# Substitutions in a nanobody against tubulin-specific chaperone A

The target is tubulin-specific chaperone A from Spirurina.

Target sequence: MADAALLKEVNIKTGIVKRLVKELACYKKEAEKEESKLKSMKADPKADEYLVKKQAEVLQDTRQMIPNCTQRVVKALEDLKKVSFLELPS

Starting nanobody, numbered sequentially along the chain: QVQLQESGGGLVQAGGSLRLSCAASGRTFRHFAIGWFRKAPGKEREFVAAISWISGFTYYADSVKGRFAFSRDNAKNTVYLQMNSLKPEDTAVYYCVASRDFHGDWGDEEGYEYWGQGTQVTVSS

All structures and outcomes described here are computational predictions, not measurements.

## 1. H31Y

H31Y, in the binder's CDR1, is expected to hurt. The histidine lies against target Y27 and M65 and hydrogen bonds to D61. The mutant cannot be placed reliably on the target, perhaps because the longer tyrosine cannot reproduce that geometry.

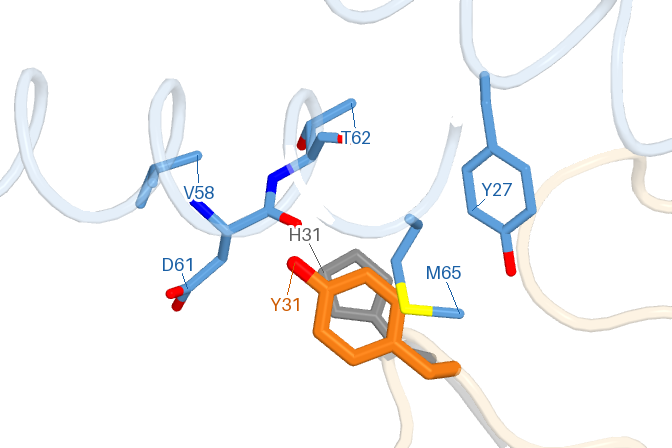
H31Y, with the old side chain in gray, the new one in orange, and target residues including Y27, D61 and M65 in blue. Each close-up shows one of several predicted models, with close polar atoms joined by dashes; only those that persist from model to model count as bonds in the text.

## 2. G104F

G104F, in CDR3, comes out behind in the prediction. The glycine backbone hydrogen bonds to target R19, and the mutant has no dependable binding geometry. A bulky ring may crowd this part of the loop.

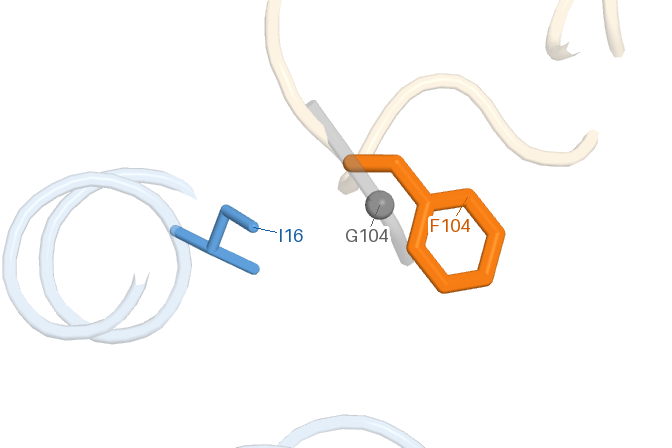
G104F beside target I16.

## 3. R30T, I54V and G104P

Together, R30T, I54V and G104P are predicted to be severely damaging. In CDR1, R30 forms salt bridges with target E30 and E34, which threonine cannot replace. Proline may also disturb the backbone bond to target R19. No reliable complex emerges, and the three effects cannot be separated.

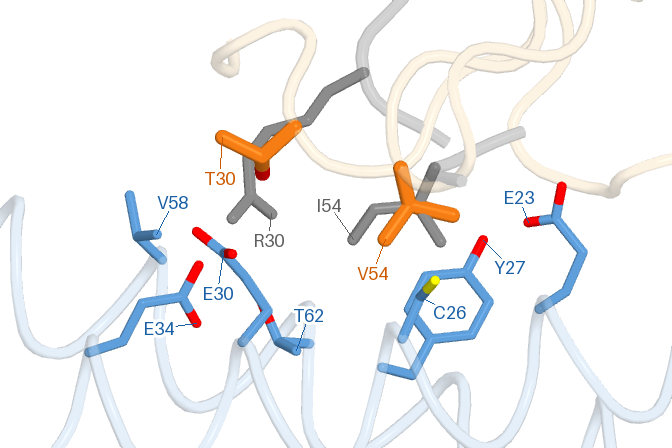
I54V and R30T with target C26, Y27, E30 and E34.

## 4. I54Y

The CDR2 substitution I54Y is expected to hurt. Isoleucine rests on E23, C26, Y27 and E30 of a target helix, and its backbone bonds to E23. The mutant's placement is uncertain, suggesting that tyrosine fits this patch poorly.

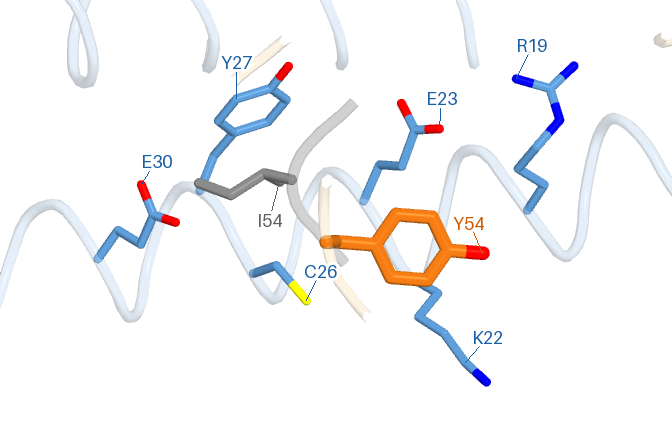
I54Y with target E23, C26, Y27 and E30.

## 5. I54M and D105V

The mutant carrying I54M and D105V falls behind in the prediction. A flexible chain replaces the branched isoleucine, while CDR3 loses a charge next to target I12. Without a trustworthy model of the complex, the cause remains open.

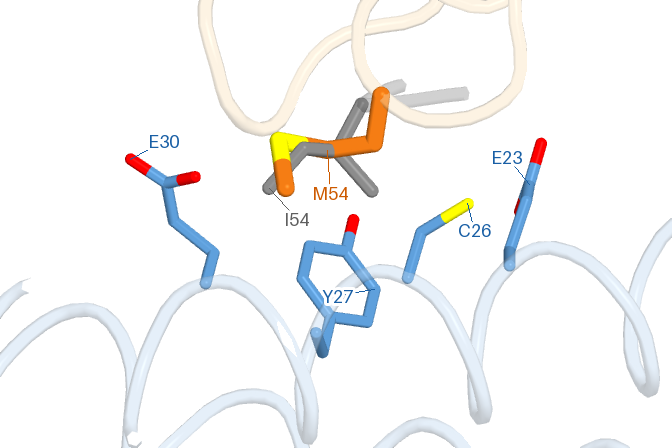
I54M facing target E23, C26, Y27 and E30.

## 6. S52N

S52N, in CDR2, is predicted to be tolerated. Asparagine keeps serine's hydrogen bond to target E23 and adds packing against it, so either small donor appears adequate. With no clear gain, the parent sequence keeps serine.

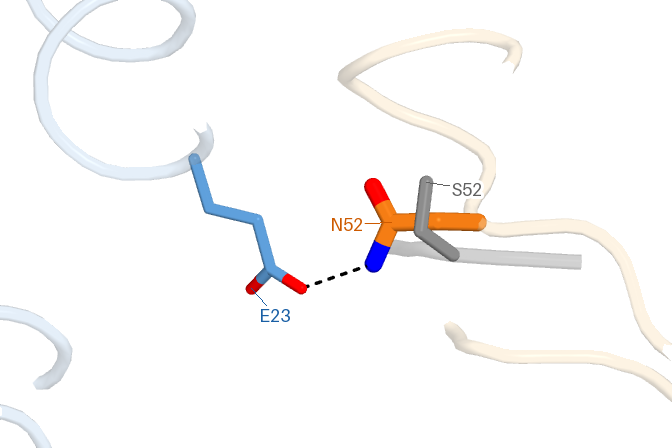
S52N beside target E23.

## 7. S52T, I54N and S55A

Combining S52T, I54N and S55A in CDR2 is expected to hurt. All three original residues hydrogen bond to target E23, I54 through its backbone. Alanine removes a hydroxyl and asparagine makes a packing residue polar, either of which might explain why no convincing complex forms.

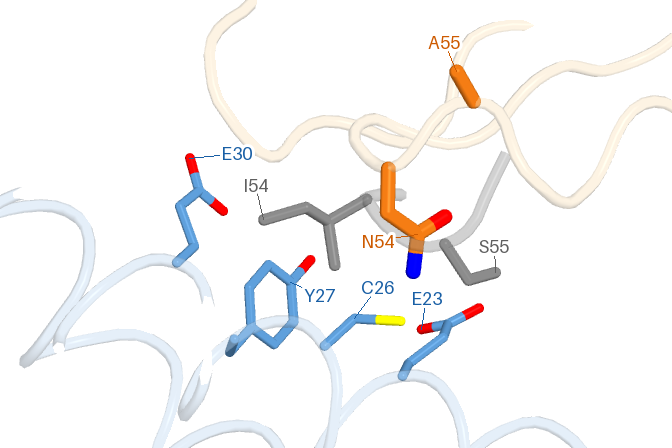
I54N and S55A with target E23, C26, Y27 and E30.

## 8. F57Y

F57Y, in CDR2, comes out ahead in the prediction and enters the parent sequence. Phenylalanine leans on target K22, whereas tyrosine makes no persistent contact in this model. The contacts therefore do not explain the gain.

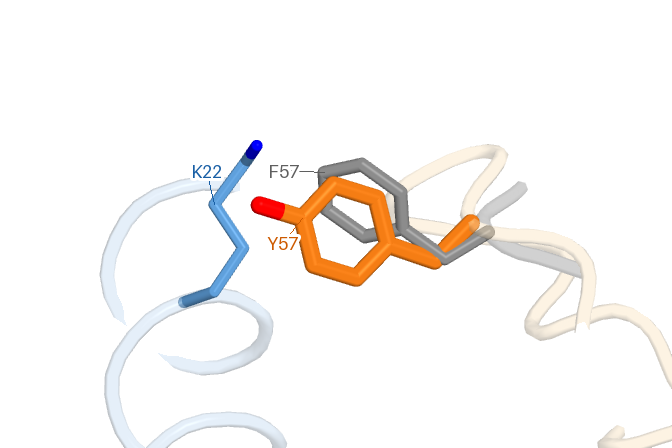
F57Y near target K22.

## 9. R30K and S55F

R30K with S55F is predicted to be damaging. Lysine preserves the salt bridges to target E30 and E34 but loses arginine's hydrogen bond to T62. Binder F55 touches target K22, as serine does in the current parent sequence. Charge alone may be insufficient at position 30, although the added ring could also be responsible.

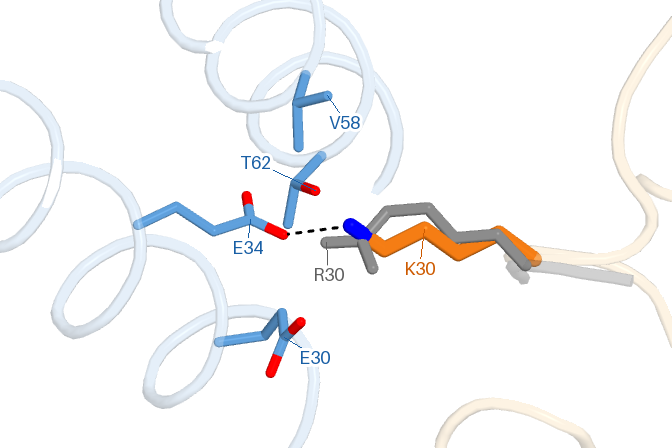
R30K with target E30, E34 and T62.

## 10. W53H

W53H, in CDR2, is expected to hurt badly. Although the tryptophan touches target L20, E23 and R72 in the starting design, it has no stable contact in the current parent sequence. The mutant nevertheless lacks a reliable placement, so the large ring may support the loop's shape.

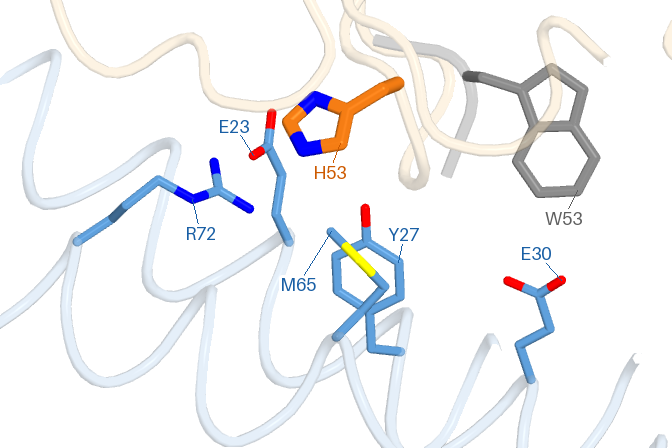
W53H with target E23, Y27, M65 and R72.

## 11. I54L and D105N

The pair I54L and D105N comes out far behind in the prediction. In the parent sequence, I54 covers the target patch around C26 and Y27, and binder D105 meets target I12 and I16. Both substitutions are chemically conservative, yet shifting a branch and removing a charge leaves no well-defined complex.

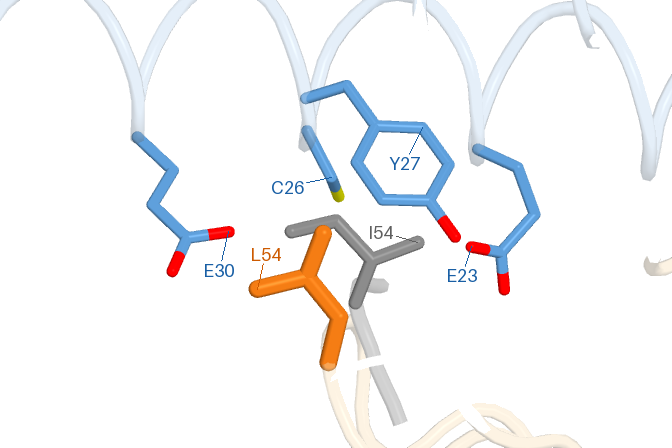
I54L with target E23, C26, Y27 and E30.

## 12. S52L, Y59F and D105Y

S52L, Y59F and D105Y are jointly predicted to be very damaging. Leucine cannot supply serine's hydrogen bond to target E23. CDR2 residue Y59, which only grazes target R19, loses its hydroxyl, and position 105 gains bulk near target I12 and I16. The mutant's orientation is unresolved, and any of these could contribute.

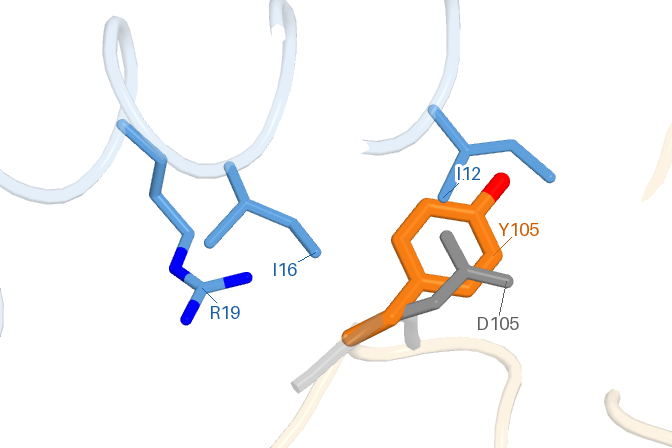
D105Y, laid onto the earlier design's pose, with target I12, I16 and R19.

## 13. D101N and W106L

The CDR3 substitutions D101N and W106L are expected to help, and both are carried forward. The hydrogen bond from position 101 to target N68 fades to a marginal contact. Leucine lies against target R19 as tryptophan does, while binder F102 loses its packing there. A large ring seems unnecessary at 106, but these contacts do not account for the improvement.

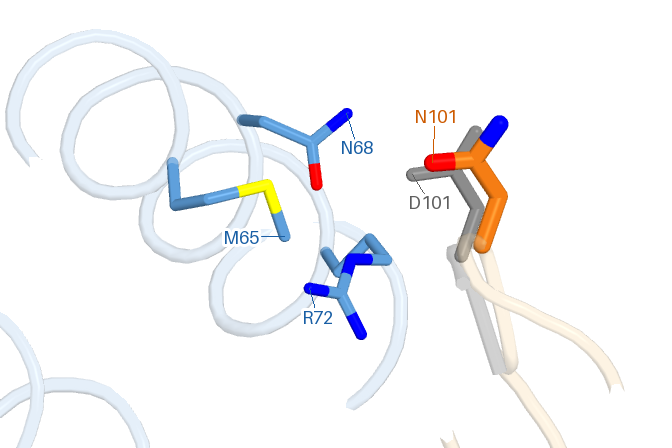
D101N with target M65, N68 and R72.

## 14. I54L

On its own, I54L falls far behind in the prediction. Leucine retains contact with target Y27 and E30 but loses E23 and C26, while binder H31 gains packing against target D61. Because the two side chains are isomers, the loss points to shape: branching close to the backbone appears to suit this helix surface.

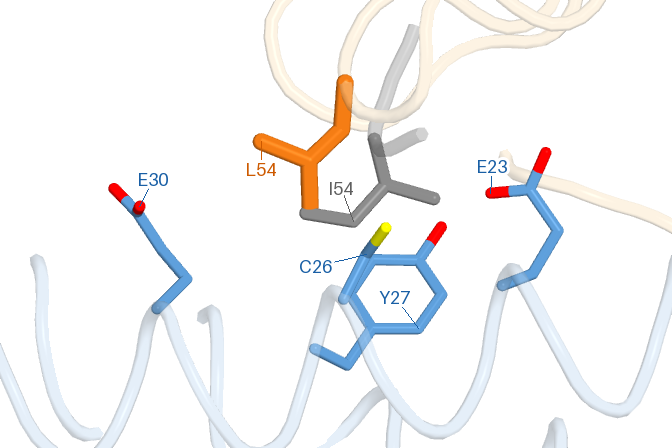
I54L facing target E23, C26, Y27 and E30.

## 15. S52R and L106W

S52R with the reversion L106W is expected to hurt greatly. In the parent sequence these positions contact target E23 and R19, respectively, but the mutant has no credible docked arrangement. Arginine complements glutamate in charge, yet may be too long here. Its effect is not isolated from the reversion.

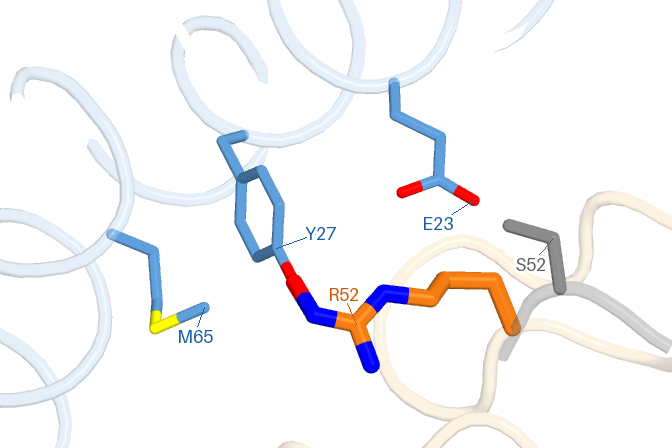
S52R with target E23, Y27 and M65.

## 16. W53Y, Y59E and G104E

The combination of W53Y, Y59E and G104E is predicted to be highly damaging. Position 53 still makes no lasting contact, position 59 loses its packing on target R19, and E104 keeps the backbone bond to R19. New contacts elsewhere, including a salt bridge from binder R27 to target D61, do not compensate. Neither added glutamate forms a salt bridge with R19.

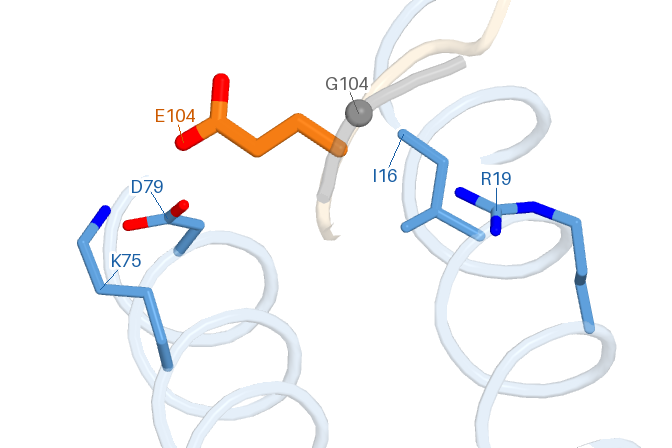
G104E with target I16, R19, K75 and D79.

## 17. I54V and F102I

I54V with F102I comes out level in the prediction and is not adopted. Valine, branched like isoleucine, keeps target E23, C26 and Y27 while losing E30. In CDR3, I102 preserves the backbone bonds to target R19 and R72, which need no aromatic ring. Gains in CDR1, including a salt bridge from R30 to target D61, may offset small losses.

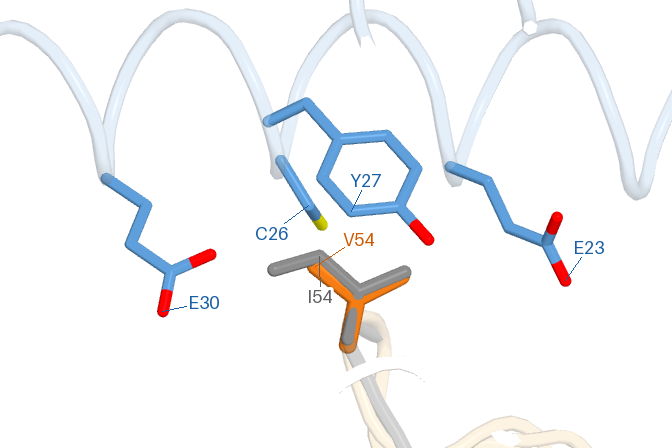
I54V with target E23, C26, Y27 and E30.

## 18. Y59W

Y59W is expected to make little difference, and the parent sequence stays unchanged. Both rings rest against target R19, consistent with either flat surface suiting arginine. An added contact between binder H31 and target T62 brings no clear benefit.

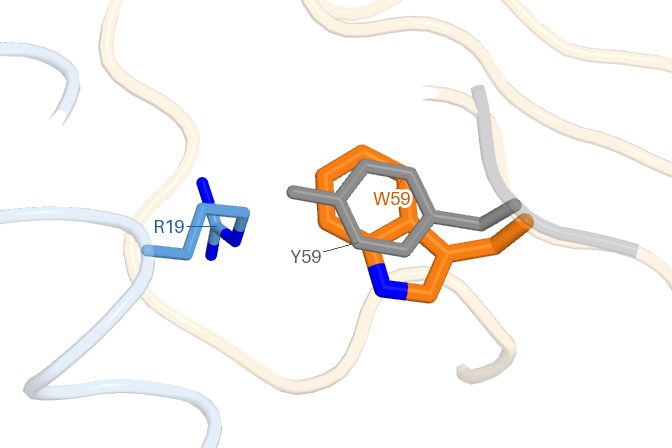
Y59W beside target R19.

## 19. A33T, Y57D and H103D

A33T, Y57D and H103D together are predicted to be advantageous, and all are kept. Y57, which touches target K22 in the current parent sequence, gives way to an aspartate that forms a salt bridge with it. In CDR3, D103 settles against target R72, replacing histidine's glancing contacts, while T33 in CDR1 just brushes target E23. Charge complementarity is a plausible cause, though no substitution is tested alone.

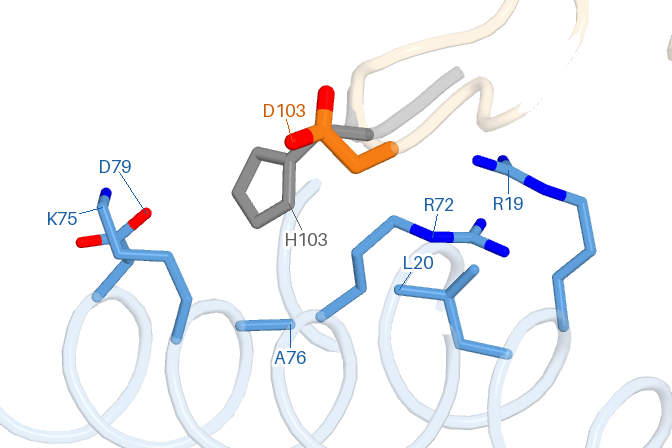
H103D with target R19, L20, R72 and K75.

## Final design and target preferences

The best design carries A33T, F57D (by way of tyrosine), D101N, H103D and W106L. It comes out far ahead of the start in the prediction, with a confidently modelled interface.

Final sequence: QVQLQESGGGLVQAGGSLRLSCAASGRTFRHFTIGWFRKAPGKEREFVAAISWISGDTYYADSVKGRFAFSRDNAKNTVYLQMNSLKPEDTAVYYCVASRNFDGDLGDEEGYEYWGQGTQVTVSS

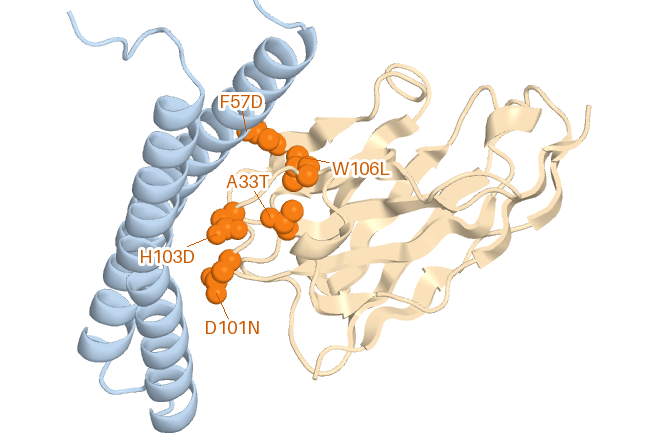
The final complex, with the target in pale blue, the binder in pale orange and side chains that differ from the start as orange spheres.

The predictions favor a binder that matches the charged patches on the target's helices. Binder R30 pairs with target E30 and E34, and binder R100 with target D61, to which binder H31 also hydrogen bonds. On the basic side, aspartates at 57 and 103 meet target K22 and R72, although their benefit is seen only in combination with A33T.

In CDR2, the preference is for a small hydrogen-bond donor at 52 facing target E23, tryptophan at 53, and isoleucine, or possibly valine, at 54 against target C26 and Y27. Around target R19, the favored arrangement is an aromatic residue at 59, hydrophobic side chains at 102 and 106, and a backbone bond from G104.

The single substitutions argue against tyrosine at 31, histidine at 53, leucine or tyrosine at 54, and phenylalanine at 104. The combined mutants suggest, less firmly, avoiding large residues at 52 and replacements of R30, S55 or D105.